# Designing a minibinder against a SecDF P1 head subdomain

The target is a SecDF P1 head subdomain domain-containing protein from Bacteroidales, and the sequence below may be only one domain of it. SecDF proteins help bacteria move other proteins across the cell membrane.

Target sequence: MKLRPVIISILTIPLCGCSSHHKVAGWYPIASDTENTIIGESLVTIKDFEKVVLTTDTFTIDGKTVCQTLIQGKIKADRINDFADATEMMIGQRLGFVFNDSVIMAPQVNARIESGSFQIISPDTTLLRNIYNSINQEIKNN

The site is a mostly greasy surface with polar and charged edges. The target's strands supply W27, F59, I61, V66, L95, M105 and F118, along with polar Q68 and Q119. Its loops add P107 to S115, a stretch that includes N110, R112 and I113. Two acidic residues matter for charge: D62, in a loop beside I61, and E88, in a helix near I91.

The binder is an 82-residue minibinder:

Starting design: VDYREYYFFDPEQQREFLRLREKFRGHPDPAALFPDDAPPVPPGASLDAVILALFRAQHAAPSEEGRRRARAALRRLRRLAE

Backbone model:
Amino acid sequence: MKLRPVIISILTIPLCGCSSHHKVAGWYPIASDTENTIIGESLVTIKDFEKVVLTTDTFTIDGKTVCQTLIQGKIKADRINDFADATEMMIGQRLGFVFNDSVIMAPQVNARIESGSFQIISPDTTLLRNIYNSINQEIKNN
Amino acid sequence: VDYREYYFFDPEQQREFLRLREKFRGHPDPAALFPDDAPPVPPGASLDAVILALFRAQHAAPSEEGRRRARAALRRLRRLAE
């Protein structure tokens, strides 16, 4: 039996289309369906974040004090106007925070966001800590 | 009460929304607070729906007149809440 080596183009492996394309964590447009479908490119990603803080905030709702653990974030100064313009165009539409390819929350946009400030809210405080640590590691490495 | 239903990205906008909501809580006919100064809201709209509609309409009302009326209505609410 004679095996002849067949010279296969080295490009066949890269061209399979099997490579994973993880979404960079960030704020993405979300469809108005129940599936939380990501329908476009991010408005901003964690590469655009200047700072994040894991904190507890206090609100009065129906005469009752509510404490909520959340991440407060700030967009880099050179992207604040882009985020403000995009969120104005999206009023009434959903903008979702994506982390590890999952939509963590997808609230409707209720106002133009001129400050570059945002909040990430989840009942899962362990998830919030994981998100916070991951974003801080990205900020530190840049 | 699920605080997430009153979500705003900007914490300052959220504090303002919640303050107005608490000030006017229990109003029997919230739409009557702005009969001619705001974009139309349905009869019987909740206080939350009225305030949210005003925040959205400041920038997203279809006409400049609608946007001006929404801003004017919010300014009036802020004064009444002081």

Its first ten residues form a loop that lies along the target. There, the binder's F9 sits among the target's W27, F83, L95, P107, I113 and F118, and its backbone pairs with that of Q119. The binder's helix 1 follows, with L18 against F59, R21 in a salt bridge with D62, and E22 hydrogen-bonded to the backbone of D62 and G63. Helix 2 brings L52, R56, H59 and A60 to N110, I91 and their neighbours.

Each round makes one or two swaps in the running best, meaning the best design so far, and a swap is carried forward only if the result ranks higher. The structures, and every gain, loss or tie described here, are computational estimates, not measurements.

## 1. A60Q

Scoring of A60Q against the target places it below the running best in predicted binding. The starting design stays.

Residue 60 is on the binder's helix 2, where alanine packs on the target's I91. Glutamine still does, so the direct contact survives. Elsewhere, the binder's Y7 loses its packing on P107 and Q119 and its hydrogen bond to the backbone of Q119. A longer, polar side chain probably gains little beside greasy I91, though the contacts don't show how it would disturb Y7.

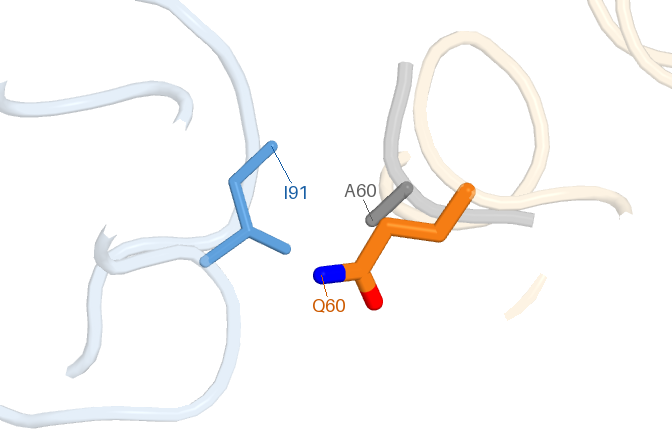
The A60Q swap beside the target's I91, with the old side chain in gray, the new one in orange and the target's residue in blue. The close-ups each come from a single predicted structure, whose polar contacts are dashed; the text follows the consensus of the predictions, so the two can differ.

## 2. Q13L and F55N

Owing to Q13L and F55N together, the modelled complex weakens. Neither is kept.

On the binder's helix 1, the Q13 side chain hydrogen-bonds to the backbone of the target's R112. Leucine has no polar group to do this, and it makes only a slight contact with A111. On helix 2, residue 55 touches N110 lightly both before and after its swap. The binder's R56 also loses its hydrogen bond to Q108. The lost polar contact at position 13 may contribute, but the round doesn't separate the two swaps.

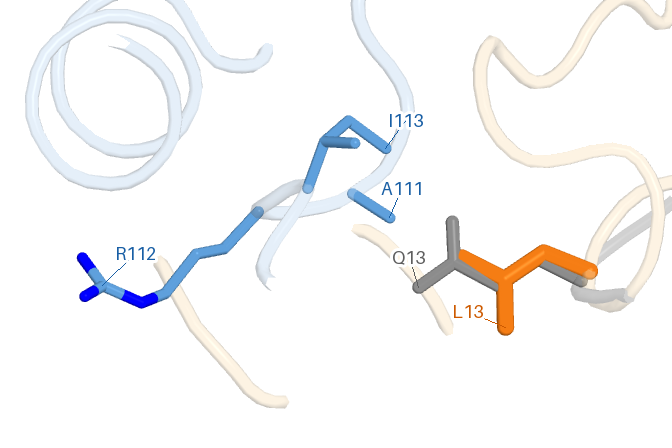
The Q13L swap near the target's A111, R112 and I113.

## 3. E22H

From what the model says, E22H likely diminishes binding, and by a large margin. The running best is unchanged.

The binder's E22 packs on the target's T60, I61 and D62, and its side chain hydrogen-bonds to the backbone of D62 and G63. It does so despite sitting close to D62, which carries the same negative charge. Histidine holds no lasting contact with the target here. The likely reason for the drop is the loss of those hydrogen bonds, which seem to outweigh any relief from the like charges.

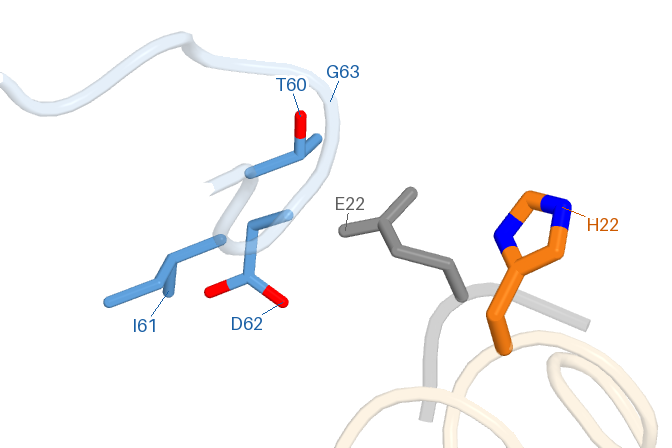
The E22H swap beside the target's T60, I61, D62 and G63.

## 4. F9L and Q13E

Scoring of F9L with Q13E against the target places the pair far below the running best in predicted binding. Both are dropped.

Before the swaps, the binder's F9 fills a greasy area between W27 and F118 of the target, while Q13 reaches the backbone of R112. Afterwards the model doesn't settle on a reliable way for the two proteins to dock, so there are no new contacts to interpret. Leucine is smaller than phenylalanine and not aromatic, and glutamate adds a negative charge. Either change could matter, and this round can't say which.

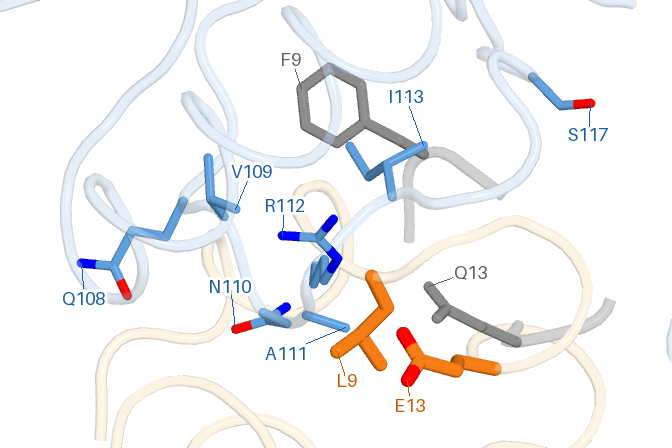
The F9L and Q13E swaps, with the variant laid onto the earlier design's pose, near the target's Q108 to I113 and S117.

## 5. P11T and E22T

Owing to P11T and E22T together, the complex is predicted to weaken greatly. The running best stands.

The binder's P11, at the start of helix 1, packs on the target's Q119. E22, further along the same helix, holds the backbone of D62 and G63. With both replaced by threonine, the predicted docking is again too uncertain to read. Threonine is shorter than glutamate and carries no charge, so it may not replace E22's contacts, but the share due to P11T is unknown.

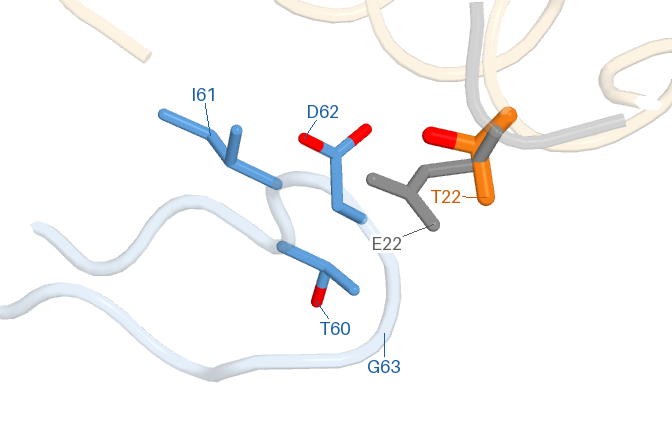
The E22T swap beside the target's T60, I61, D62 and G63.

## 6. D10E and R25E

From what the model says, D10E and R25E together likely diminish binding, by a large margin. Neither goes forward.

At position 10, in the binder's loop, glutamate makes more contacts than aspartate did: it keeps the hydrogen bond to S115, adds others to the backbone of E114 and S115, and packs on I113. At position 25, arginine's packing on D62 and hydrogen bond to its backbone disappear. The whole binder also shifts, and Y7 loses M105, P107 and its backbone hydrogen bond to N110. Placing a negative charge near acidic D62 is a plausible cause, though the swaps came as a pair.

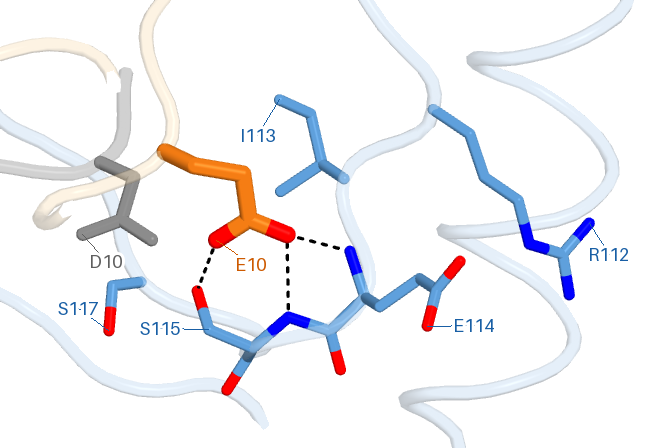
The D10E swap near the target's R112, I113, E114, S115 and S117.

## 7. F8R and L52A

Scoring of F8R with L52A against the target places the pair far below the running best in predicted binding. The design is unchanged.

Both original side chains pack on the target's N110, F8 from the binder's loop and L52 from helix 2. The backbone of F8 also hydrogen-bonds to Q119. With both swaps in place, no trustworthy docking emerges. Greasy bulk is lost at both positions and a positive charge is added at one, so the contacts around N110 may suffer, but the effects can't be divided.

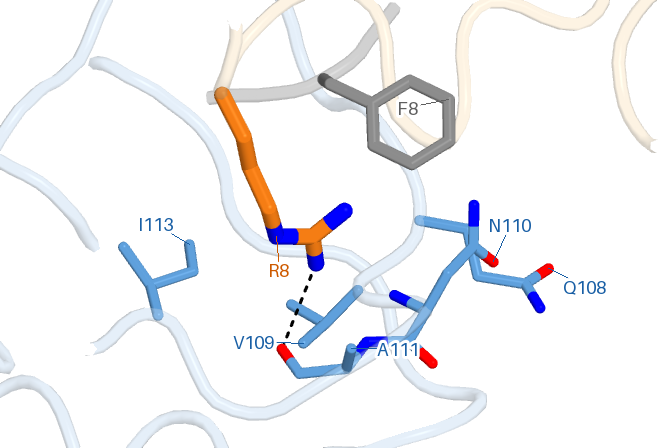
The F8R swap near the target's Q108, V109, N110, A111 and I113.

## 8. Y3A and F9L

With Y3A and F9L, the modelled complex stays about as strong as before. A tie doesn't replace the running best, so both are set aside.

The binder's Y3 packs on I121 of the target; alanine packs on F59 instead. Leucine at position 9 keeps only light contacts with N110, A111 and I113. The binder shifts and Y7 loses several contacts, yet others appear: V1's backbone hydrogen-bonds to D62, R4 packs on M105 and E5 packs on Q108. These new contacts may offset the losses.

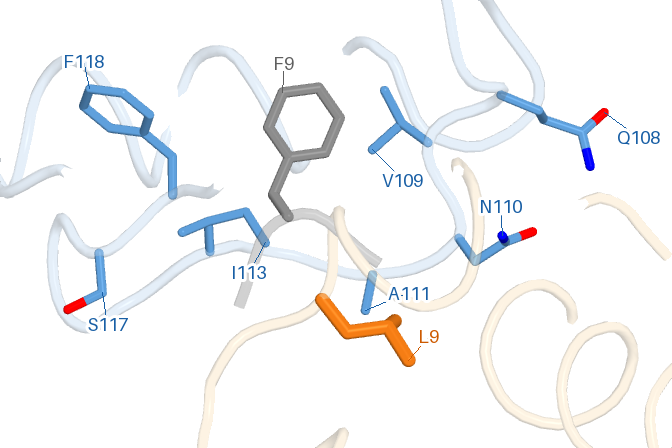
The F9L swap near the target's Q108 to A111, I113, S117 and F118.

## 9. F9H and L52Y

From what the model says, F9H and L52Y together likely diminish binding, again by a large margin. Both are discarded.

Histidine at position 9 keeps the backbone pairing with Q119 and much of the packing, and adds a hydrogen bond to the backbone of L95. It loses F83 and F118. Tyrosine at position 52 exchanges packing on N110 for a hydrogen bond to it, while the neighbouring R56 loses its packing on I91 and N110. A more polar ring may suit the greasy area around position 9 poorly, but L52Y could equally be at fault.

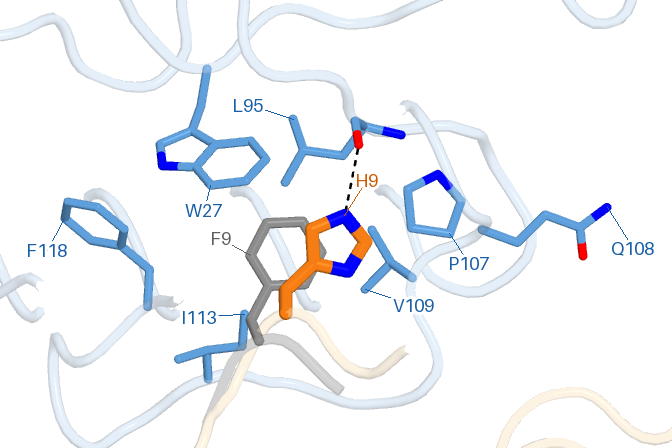
The F9H swap among the target's W27, L95, P107, Q108, V109, I113 and F118.

## 10. L52I and H59Y

Scoring of L52I with H59Y against the target places the pair above the running best in predicted binding. Both are carried forward.

Isoleucine at position 52 touches N110 more lightly than leucine did. At position 59, on the same helix, tyrosine keeps histidine's packing on E88, I91 and R112 and adds A111. The binder's R56 also gains a backbone-to-backbone hydrogen bond with N110. Tyrosine's larger aromatic side chain may explain the wider contact, but the gain belongs to the pair.

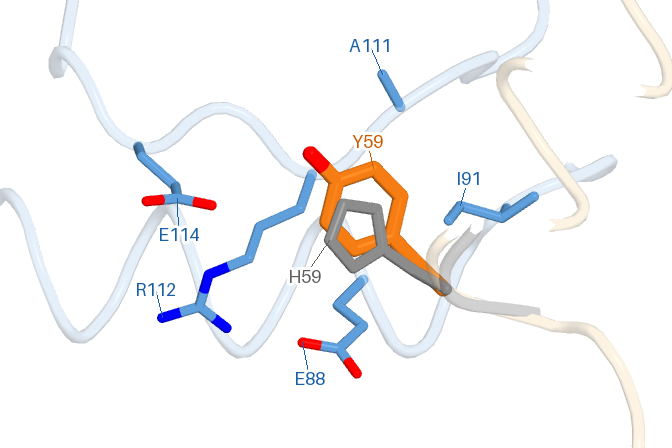
The H59Y swap beside the target's E88, I91, A111, R112 and E114.

## 11. P11K and L18Y

With P11K and L18Y, the complex is predicted to hold about as well as before. The running best keeps P11 and L18.

Lysine at position 11 leaves Q119 for the target's D57 and F59, forming a salt bridge with D57 and a hydrogen bond to Q72. Tyrosine at position 18 still packs on F59 and adds I61. Against that, the binder's E22 loses its packing on T60 and I61 and its hydrogen bond to the backbone of D62. The new contacts and the lost ones may roughly cancel.

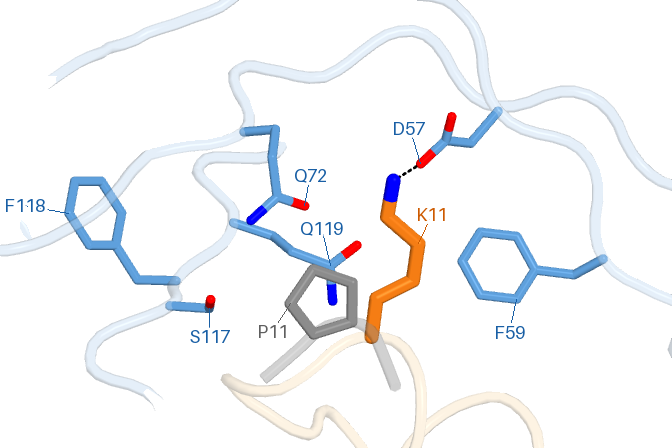
The P11K swap near the target's D57, F59, Q72, S117, F118 and Q119.

## 12. L18F

From what the model says, L18F likely has no real effect on binding. Leucine stays.

On the binder's helix 1, L18 packs on the target's F59. Phenylalanine does too and also reaches I61, while P11 loses its packing on Q119. Both side chains are greasy, which probably explains why either is tolerated here.

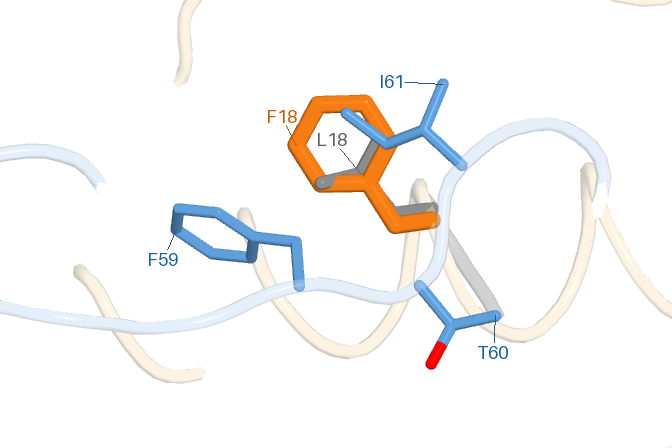
The L18F swap beside the target's F59, T60 and I61.

## 13. F9I

Scoring of F9I against the target places it above the running best in predicted binding. Isoleucine is carried forward.

Position 9 of the binder keeps the same partners: W27, L95, P107, I113 and F118, plus the backbone pairing with Q119. Nearby, Y7 gives up M105, P107 and its backbone hydrogen bond to N110 but gains a hydrogen bond to Q68. D10 now packs on I113 and P11 on F118. Isoleucine's smaller greasy side chain may simply fit better, though the contacts alone don't settle it.

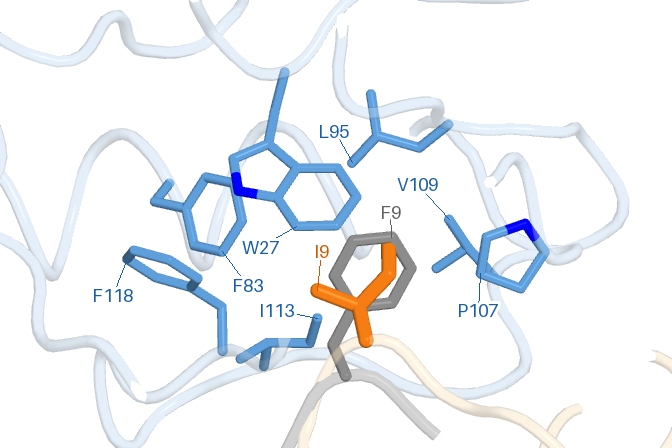
The F9I swap among the target's W27, F83, L95, P107, V109, I113 and F118.

## 14. R25K

With R25K, the modelled complex stays about as strong as before. Arginine remains in the running best.

The binder's R25 packs on D62 and hydrogen-bonds to its backbone. Lysine makes no lasting contact, and E22 loses T60, I61 and its hydrogen bond to D62's backbone. Lysine does keep the positive charge near acidic D62, which may be why the prediction holds despite the thinner contacts.

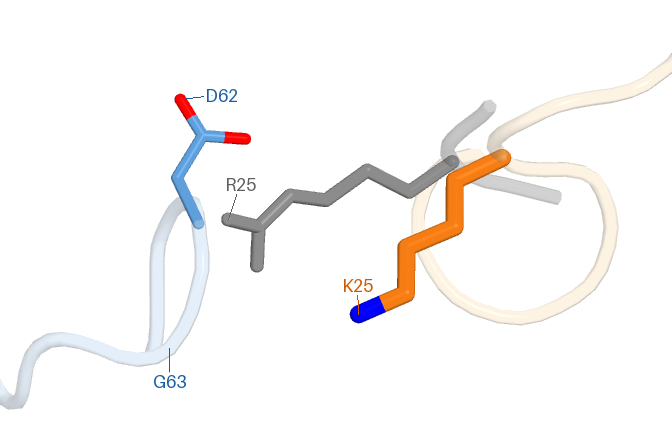
The R25K swap near the target's D62 and G63.

## 15. I9V

From what the model says, I9V likely has no real effect on binding. Isoleucine stays.

Valine keeps every contact isoleucine made at position 9, including the backbone pairing with Q119. It is slightly smaller but just as greasy, which fits the tie.

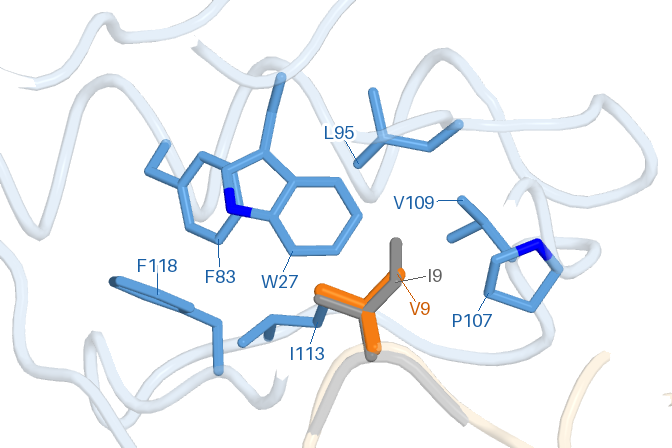
The I9V swap among the target's W27, F83, L95, P107, V109, I113 and F118.

## 16. I9F and Y59H

Scoring of I9F with Y59H against the target places the pair below the running best in predicted binding. Isoleucine and tyrosine both stay.

Phenylalanine at position 9 gains V109 but loses F118. Histidine at position 59 loses A111 and the hydrogen bond that tyrosine makes to E114. The binder's Y3 moves from I61 and V66 to I121, and Y7 loses its hydrogen bond to Q68. Tyrosine's lost contacts may matter, but the two swaps can't be separated.

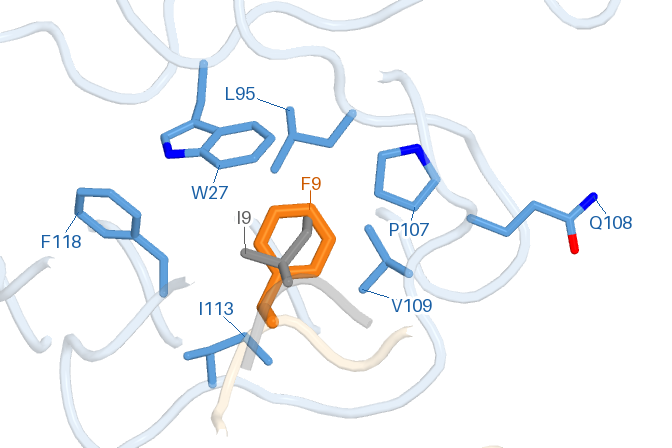
The I9F swap among the target's W27, L95, P107, Q108, V109, I113 and F118.

## The final design

The best design overall is the one from round 13, carrying L52I, H59Y and F9I. It is predicted to bind far better than the starting design, and its modelled interface is confident.

Final design: VDYREYYFIDPEQQREFLRLREKFRGHPDPAALFPDDAPPVPPGASLDAVIIALFRAQYAAPSEEGRRRARAALRRLRRLAE

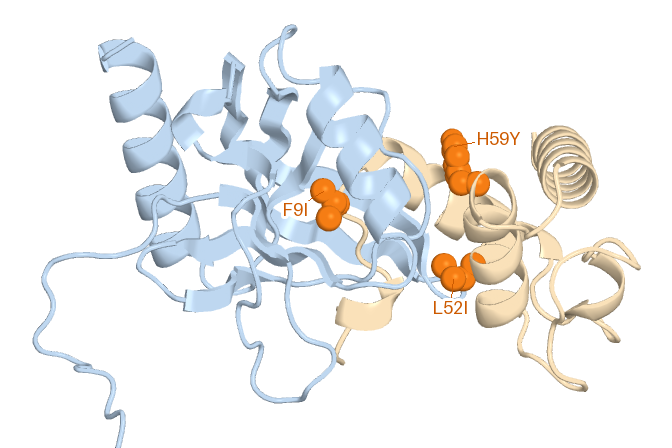
The whole final complex, with the target in pale blue, the binder in pale orange and the side chains that differ from the start as orange spheres.

## What this target wants from a binder

The predictions favor a compact greasy side chain at position 9 of the binder, set among the target's W27, L95, P107, I113 and F118. Isoleucine and valine do equally well. Histidine and leucine were tried only alongside other swaps, so the case against them is less certain.

At position 22, the predictions favor glutamate, which can hold the backbone of D62 and G63. Histidine is a costly replacement, and threonine fared badly in a pair. Close by, position 25 seems to need a positive charge more than a particular contact: lysine matches arginine, while glutamate belonged to a pair that did much worse.

Position 18 wants a greasy side chain against F59, and leucine or phenylalanine will do. On helix 2, tyrosine at 59 and isoleucine at 52 are favored as a pair, with tyrosine reaching E88, I91, A111, R112 and E114. Alanine at 60 is better left small beside I91.

The predictions also advise caution with Q13, which holds the backbone of R112, and with F8, which packs on N110. Swaps at both did poorly, but always in company, so their own share remains open.